Designing a minibinder against a Conexibacter DUF4352 protein

An exposed tyrosine on a short helix marked the binding site on the target, a DUF4352 domain-containing protein from Conexibacter. With a second tyrosine nearby, it offered an aromatic surface flanked by a strand and charged loops.

Target sequence: MTKRLLRIPPLVGAVLAALTLTACGSDHGPITHGELESVNVRAGELVYQVQISRALNPTAVDDSEYLEGVAEPDLTREEQWFGVWIRAQNTTDQAHESTDEFKVLDAEGNEYEPVEIADTNPFKYAPRLVEKSDDNGQPLLPDPDSASGSGPIQGSMLLFKVPYTIYQNAPVELEIMPTEGGEASTVQLDM

Starting binder, 65 residues: MYPLYVFEDDGDLYLVYEDGEKFFVRKVGEDDVIELTEDEVEELYEEFKGKVYELANYRRWRRRR

Modelled complex:
């Protein structure tokens, strides 16, 4: 009697297990949207990471060097400087060019392009050939794109002029266009 | 001028700054300024510190004074 009551069809259990496994099947595809700074995101063949983002004050001792060589240094009274430090890594077996195309996007759909900075500024981001990884898939060291201690902030700087009103338009994202084209990857910035 | 911080109140942004040993606040997008005492700068910061965006390392500036 108990054995017949406990023989509820195993098919129900198998169906639930199969549906659970199928529904929970992992997608190990690349991460292309970071919900926090420091999340590694893939854009094309390279992986990019925002190290930090923050406002810069041209009259502050700690910030003024980052702003040297800016092509259009004037701000309106409603704007501020905003820096985003980024590094690129190559986990592939071939060298790849890092992108020259970034934007800052806010939740209202406003777009901000990086400003032009003279090549004499040692902190600026510039697109470069990022060497292949080693035989184990690890980036070669030292990473020539990341400042391994040359400045107080790791990574290479993208610089933007943004209005003070951006603080009301969260979330704010960095958009990273793959060098090869296609869909951009995004990272939410800590505003 | 030396910007100190921005705060949000009722959906508006206000820029607090120092200029020539005086302190001011201005609503972002408007021209009119209101002069503040040094105590009022600190009081506004504390009142709105959950809605403050630091522009010029205000905490460092405050410690030096």
């Amino acid at each position: 009697m108990t054995k017949r009551l406990l023989r509820i069809p195993p098919l129900v259990g198998a169906v639930l297990a199969a549906l659970t496994l199928t529904a929970c099947g992992s997608d190990h595809g690349p991460i292309t949207h970071g919900e926090l700074e420091s999340v590694n995101v893939r854009a094309g063949e390279l992986v990019y990471q925002v190290q930090i983002s923050r406002a810069l004050n041209p009259t502050a001792v700690d910030d003024s060097e980052y702003l040297e060589g800016v092509a259009e240094p004037d701000l309106t009274r409603e704007e501020q400087w905003f820096g985003v430090w980024i590094r690129a890594q190559n986990t592939t077996d071939q060298a790849h060019e890092s992108t020259d195309e970034f934007k800052v996007l806010d939740a209202e759909g406003n777009e901000y392009e990086p400003v032009e900075i003279a090549d004499t500024n040692p902190f600026k981001y510039a697109p470069r050939l990022v060497e292949k990884s080693d035989d184990n898939g690890q980036p070669l060291l030292p990473d020539p794109d990341s400042a391994s201690g040359s400045g107080p902030i790791q990574g290479s700087m993208l610089l933007f002029k943004v209005p003070y009103t951006i603080y009301q338009n969260a979330p704010v994202e960095l958009e990273i266009m793959p060098t090869e084209g296609g869909e951009a990857s995004t990272v939410q910035l800590d505003m | 001028m030396y910007p100190l911080y921005v705060f949000e109140d009722d959906g508006d942004l206000y820029l607090v700054y120092e200029d020539g040993e005086k302190f001011f606040v201005r609503k972002v997008g408007e021209d009119d300024v209101i002069e503040l005492t040094e105590d009022e700068v600190e009081e506004l910061y504390e009142e709105f510190k959950g809605k403050v965006y630091e522009l010029a390392n205000y905490r460092r500036w405050r410690r030096r004074r």

All structures and changes in binding were computed from modelled interfaces, not measured. Each mutant was built on the current lead, the best design so far, and compared with it. Residues belong to the binder unless marked as the target's.

1. L13P/R60P replaced a second-strand leucine that rested against target T165 and Q168, and a second-helix arginine paired with target D62. The mutant underperformed the starting design in silico and was dropped. No reliable binding arrangement emerged. Proline lacks a backbone hydrogen-bond donor, so either mutation could have distorted the fold as well as removing a contact.

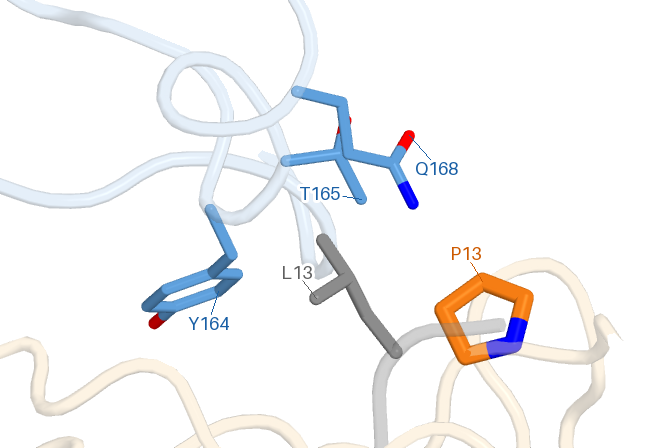
L13P is shown beside target Y164, T165 and Q168, with the old side chain gray, the new one orange and the target's residues blue. Each close-up shows one of several predicted models, with close polar atoms joined by dashes; a bond that most other predictions lack is treated as absent in the text.

2. E8S/L15D/R26S altered three strands. E8 had grazed target Q168, L15 had lain against target Y164, and R26 had bonded to the backbone of target R77 and paired with target E78. The set was predicted to diminish binding greatly, and the binder could not be placed with confidence. Putting a charge against an aromatic ring and removing a salt bridge were both plausible causes.

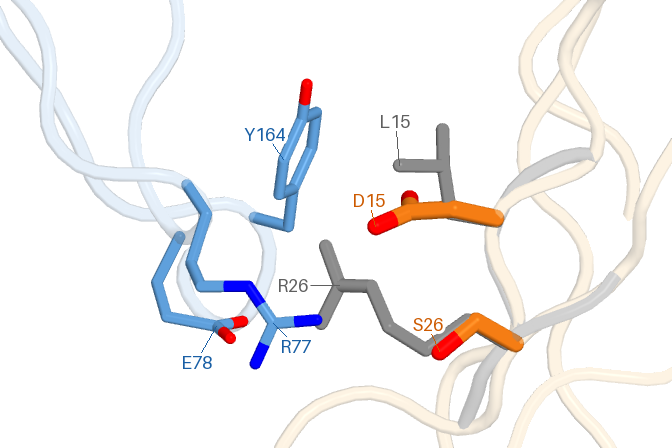
R26S and L15D are shown with target R77, E78 and Y164.

3. M1E/V52Y/Y53R/A56R changed the N-terminus and the region where the second helix began. M1 had brushed target T59 and Y53 had leaned on target Y167, while V52 and A56 had no steady partners. This mutant far outperformed the starting design in silico and became the current lead. In a shifted pose, R53 kept the contact with target Y167 and hydrogen-bonded to the backbone of target M191. R56 formed salt bridges with target D62 and D63, despite the nearby positive charge of target R54. E1 and Y52 made no lasting contact, so the arginines seemed the likelier contributors, though neither was tested alone.

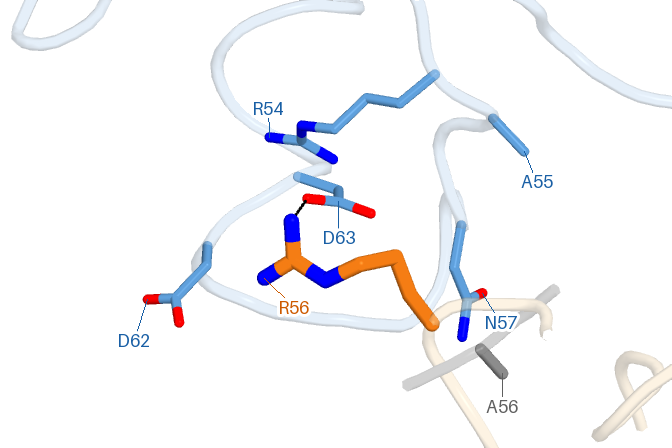
A56R is shown with target R54, D62 and D63.

4. L13K/R53K/R56E replaced the leucine beside target T165 and Q168, the arginine at target Y167 and M191, and the arginine facing target D62 and D63. In silico it badly underperformed the current lead, yielding no dependable pose. A charged lysine probably suited the leucine's packing site poorly, but its effect could not be separated from the others.

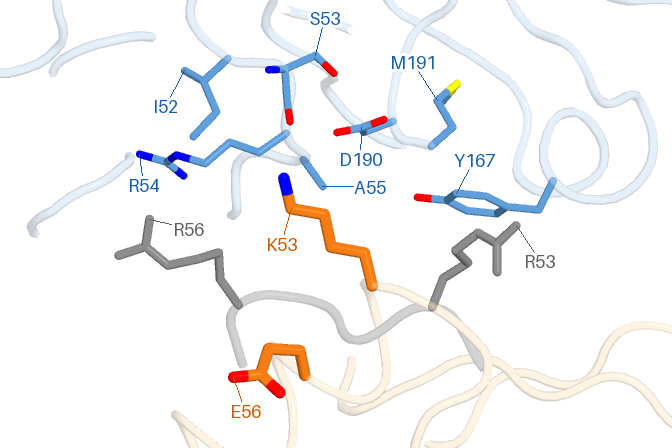
R53K and R56E are shown with target R54, Y167, D190 and M191.

5. K49S/L55N removed a first-helix lysine with no steady contact and a second-helix leucine that skimmed target A55, Q80, Y164 and Y167. The pair was predicted to boost binding and was carried forward. Neither new residue engaged the target, suggesting an indirect effect. E1 now paired with target R77, V6 regained contact with target Y164, and Y52 took over from R53 against target Y167, while R56 lost its bridge to target D62.

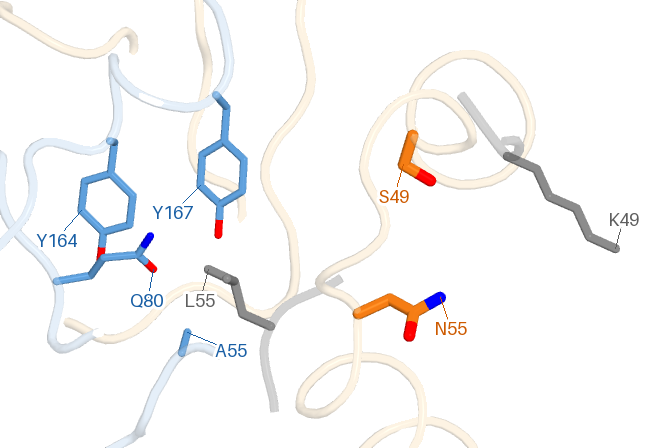
L55N and K49S are shown with target A55, Q80, Y164 and Y167.

6. E1D/E8F/L15V changed the glutamate paired with target R77, the glutamate grazing target Q168 and the leucine on target Y164. The mutant underperformed by a wide margin in silico. F8 settled against target Y167 and Q168, and V15 still reached target Y164, but the binder shifted. D1 hardly met target R77, and G11 lost its backbone hydrogen bond to target Q168. The added aromatic packing apparently could not offset such losses.

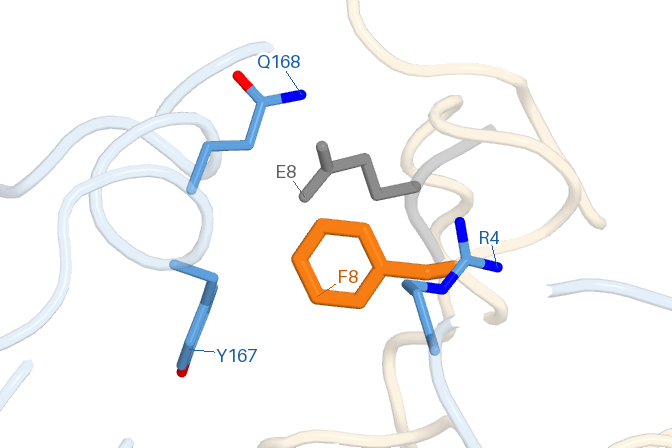
E8F is shown with target R4, Y167 and Q168.

7. L13F/Y52W/R53K/R60K exchanged residues for chemical relatives. L13 had touched target Y164 and Q168, Y52 target Y167, R53 target D190, and R60 target D63. The combination was predicted to diminish binding sharply. F13 moved from target Y164 to target Y167, which K53 also met, while W52 lost steady contact and K60 paired with target D62. The larger rings may have fitted poorly around the target's tyrosines.

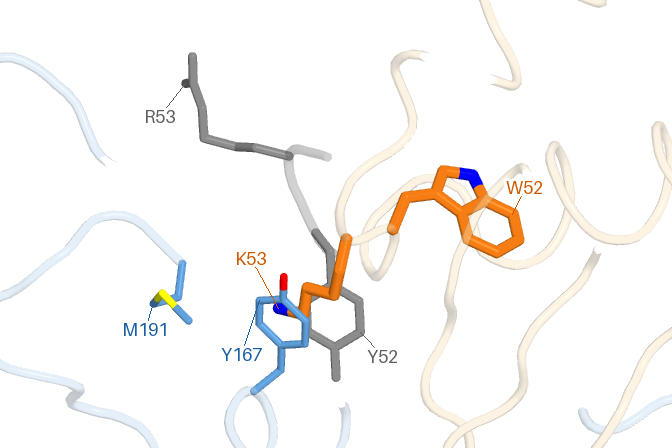
R53K and Y52W are shown with target Y167 and M191.

8. Y2F/L15W/N57Y altered the first-strand tyrosine lying along target N57, P58 and T59, the leucine on target Y164, and the binder's own N57, which hydrogen-bonded to target N57. It underperformed severely in silico, with no trustworthy model of the complex. Tryptophan may have crowded target Y164, and losing the asparagine's hydrogen bond may have added to the cost.

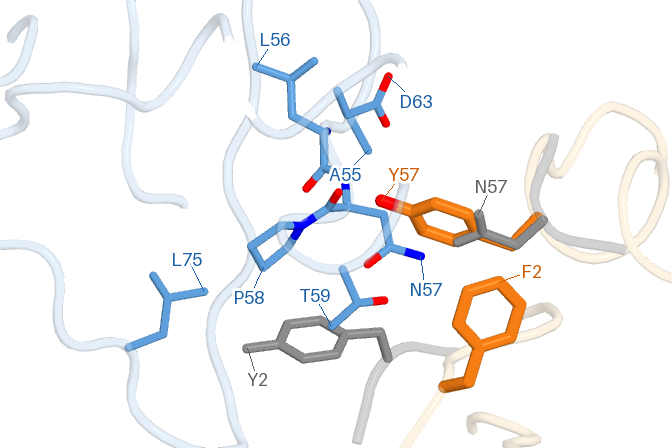
Binder mutations Y2F and N57Y are shown with target N57, P58, T59 and D63.

9. Y2R/G11A/L15F/E54S changed the same tyrosine and leucine, along with the loop glycine bonded to target Q168 and a helical glutamate that touched target Y167 and bonded to the backbone of target A55. These mutations were predicted to diminish binding greatly. No convincing pose remained to explain why, although a strained glycine loop or excess bulk at position 15 was possible.

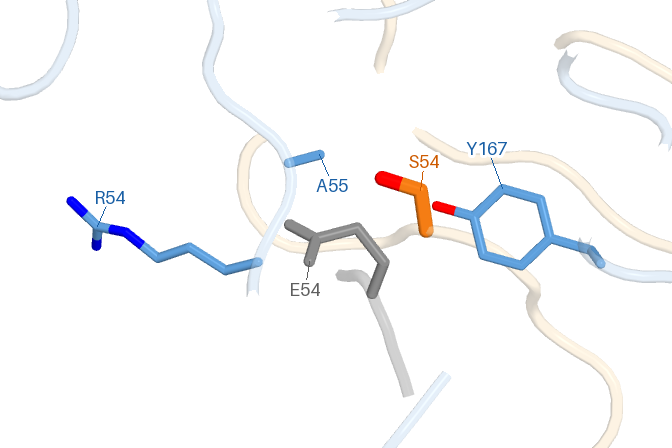
E54S is shown with target R54, A55 and Y167.

10. Y2R/R53M replaced the tyrosine along the target's N57–T59 loop and the arginine against target D190. In silico, the mutant heavily underperformed the current lead. It adopted a different pose, in which R2 met only target N57 and M53 had no steady partner. A flexible, charged side chain probably covered that loop less well than a flat ring, though R53M may have shared the blame.

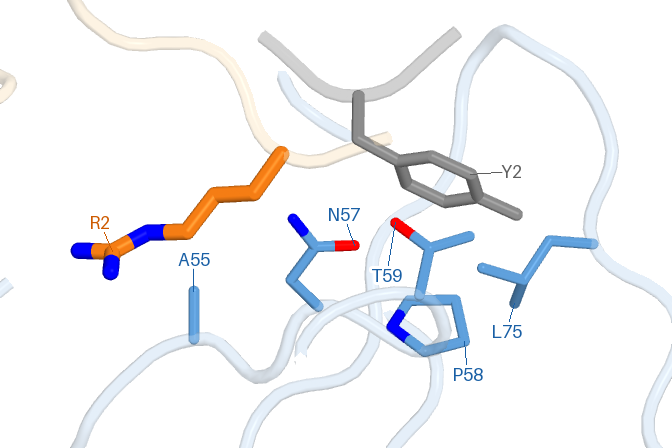
Y2R is shown with target N57, P58 and T59.

11. L13H/L15Y/R56T changed both leucines on target Y164 and the arginine that touched target R54 and paired with target D63. The set was predicted to diminish binding steeply, and the binder's position became uncertain. Rigid, partly polar rings were probably poor substitutes for the leucines' compact, nonpolar surface.

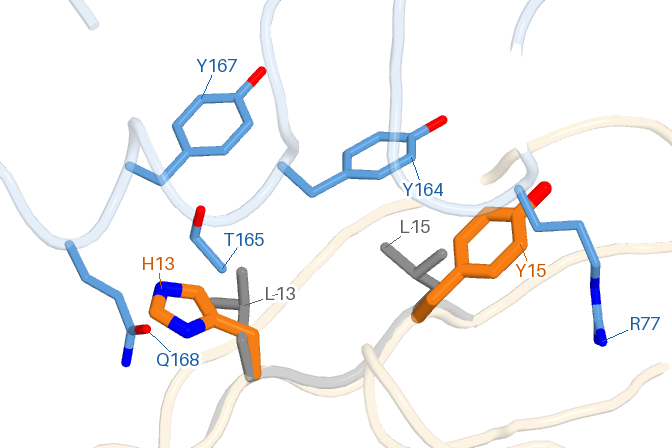
L13H and L15Y are shown with target Y164, T165, Y167 and Q168.

12. P3V/V6I/D31E/R56P altered P3 on target Y164, V6 on target Y164 and Y167, and the salt bridges from D31 to target R77 and from R56 to target D63. The mutant underperformed in silico. V3 and I6 retained their partners, but E31 only brushed target R77 and P56 disengaged. As the pose shifted, E54 lost its bond to target A55. Weaker polar contacts and a proline within the helix plausibly outweighed a new bridge from R64 to target D62.

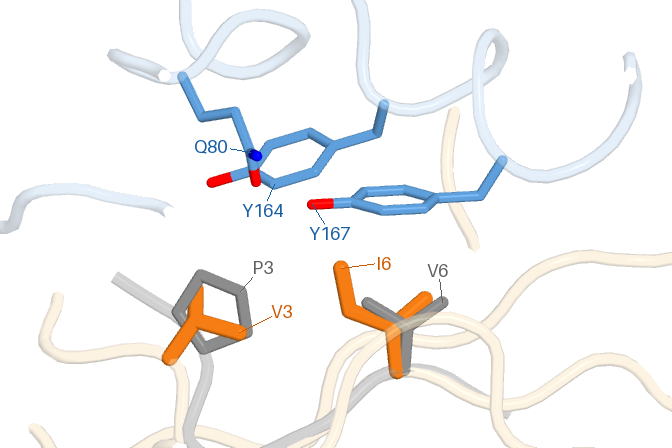
V6I and P3V are shown with target Q80, Y164 and Y167.

13. R53F/R56E replaced the helical arginines, one at target D190 and the other at target R54 and D63. Predicted binding was essentially unchanged, and the current lead was retained. With a shift in pose, F53 took the place of Y52 against target Y167, V28 met target Y164, and E56 merely grazed target R54. New packing may have balanced the lost salt bridge. Neither arginine appeared indispensable, which pointed further toward L13K as the problem in mutant 4.

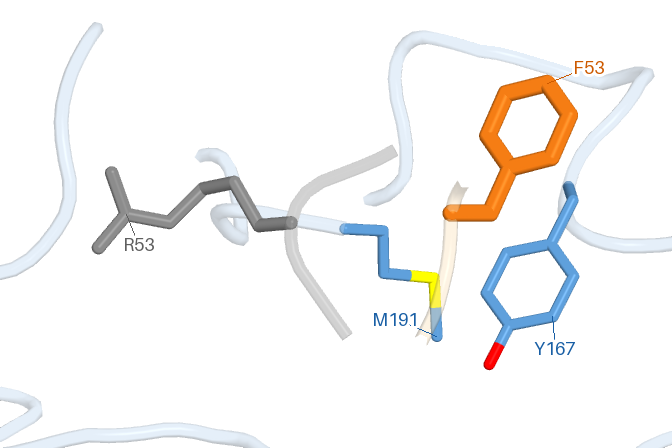
R53F is shown with target Y167 and M191.

14. V6I/E8S/L13V reshaped the strands, where V6 met target Y164 and Y167, E8 grazed target Q168, and L13 met target Y164 and Q168. It was predicted to diminish binding. I6 kept both tyrosine contacts and S8 skimmed target Y167, but V13 left target Y164 for target Y167, and G11 lost its bond to target Q168. Valine may have been too short to fill the leucine's place.

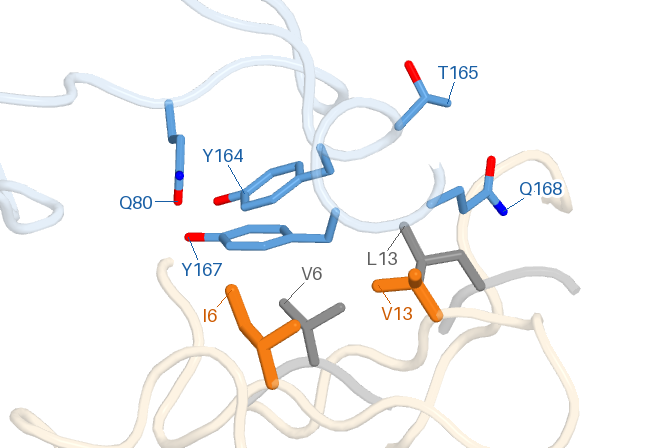
L13V and V6I are shown with target Y164, Y167 and Q168.

15. L13N/V28K replaced that same leucine and a loop valine lightly touching target E78, Y164 and T165. The mutant underperformed drastically in silico and had no well-defined placement. Both mutations brought polar groups toward target Y164, where shedding their bound water would probably have been costly.

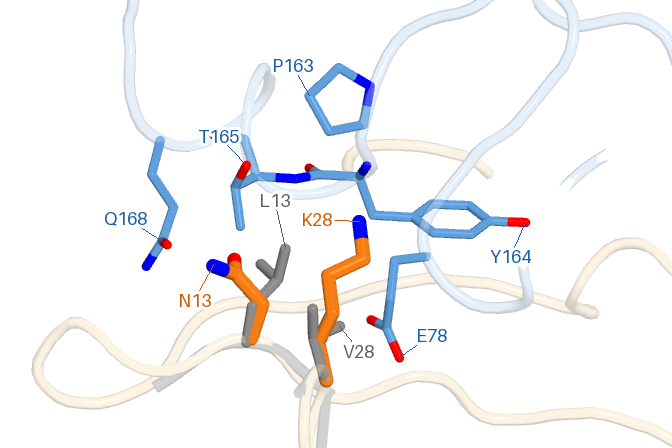
V28K and L13N are shown with target E78, Y164, T165 and Q168.

16. Y5F/V33P/R63F changed residues in the first strand, a loop and the second helix, none in steady contact with the target. It outperformed the current lead in silico and replaced it. The new residues also stayed out of the interface, but the pose shifted. P3 left target Y164 and formed a backbone hydrogen bond to target N57, while Y2 exchanged target P58 for target A60. Direct contacts did not explain the gain, which may have reflected an adjustment of the binder's fold.

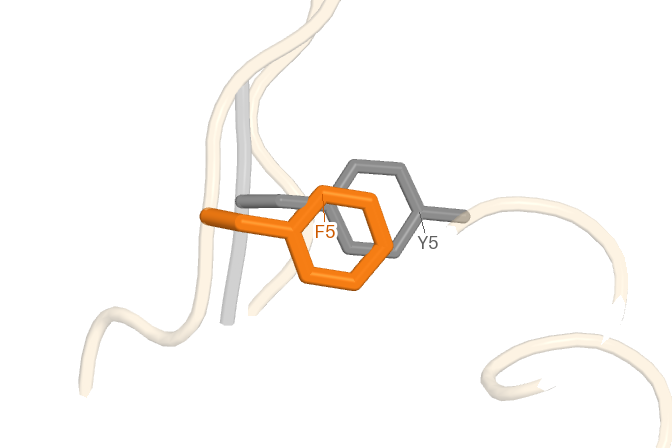
Y5F is shown with no target residue near enough to be drawn.

17. V6M/R53I replaced the valine against target Y164 and Y167 and an arginine that now paired with target D190 and bonded backbone to backbone with target M191. The pair was predicted to diminish binding greatly, leaving no credible pose. Because mutant 13 had tolerated a nonpolar residue at position 53, the longer methionine was a likely culprit, though the arginine's new salt bridge could also have mattered.

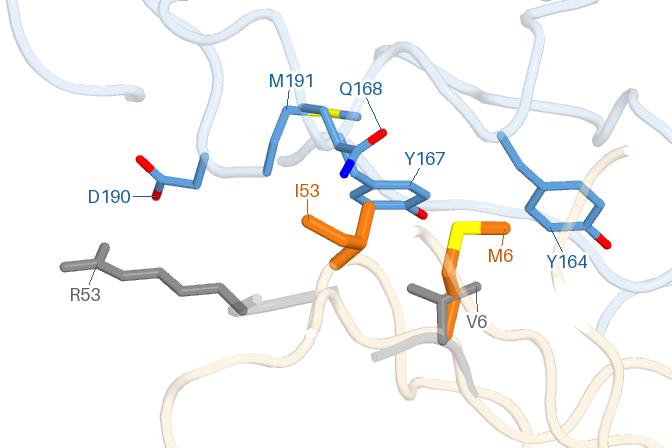
R53I and V6M are shown with target Y164, Y167, D190 and M191.

18. L4Y/W61F changed a strand leucine without steady target contact and a helical tryptophan that covered target A55, L56 and N57 and hydrogen-bonded to target D63. The mutant underperformed in silico. Y4 remained outside the interface, and F61 touched target N57 and A60. Phenylalanine's smaller ring and lack of a hydrogen-bond donor offered a likely explanation, although Y4 could have affected the fold.

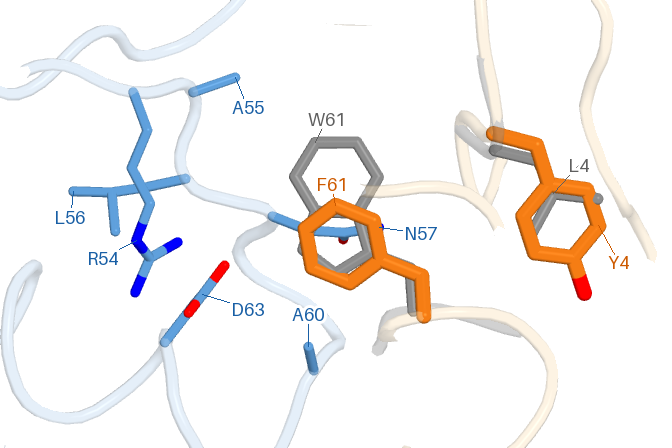
W61F and L4Y are shown with target A55, L56, N57, A60 and D63.

The best design was mutant 16, which accumulated M1E/Y5F/V33P/K49S/V52Y/Y53R/L55N/A56R/R63F. It far outperformed the starting binder in silico, and its interface was predicted with confidence.

Final sequence: EYPLFVFEDDGDLYLVYEDGEKFFVRKVGEDDPIELTEDEVEELYEEFSGKYRENRNYRRWRFRR

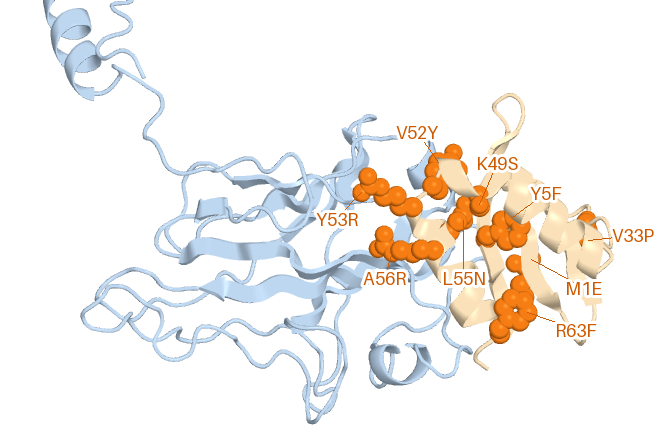
The final complex is shown with the target pale blue, the binder pale orange and the side chains that differ from the start as orange spheres.

For this target, the predictions favored compact aliphatic side chains against the helix bearing target Y164, Y167 and Q168: valine at binder position 6 and leucines at 13 and 15. V28, the ring of Y52 and a backbone hydrogen bond from G11 completed that patch. Aromatic residues suited the region around target N57, where Y2 covered the loop and W61 both packed and donated a hydrogen bond to target D63.

Around these patches, the favored design matched charges. E1 and D31 faced target R77, R26 faced target E78, R53 faced target D190 and R64 faced target D62, while E54 and R56 hydrogen-bonded to the backbone of the target's strand. Positions 53 and 56 allowed some latitude. Since mutations always came in groups, the case against any one was indirect, but the predictions argued for avoiding polar, charged, aromatic or shorter side chains at 13 and 15, larger ones at 6, replacement of Y2 or W61, and new prolines within the contacting strands or helix.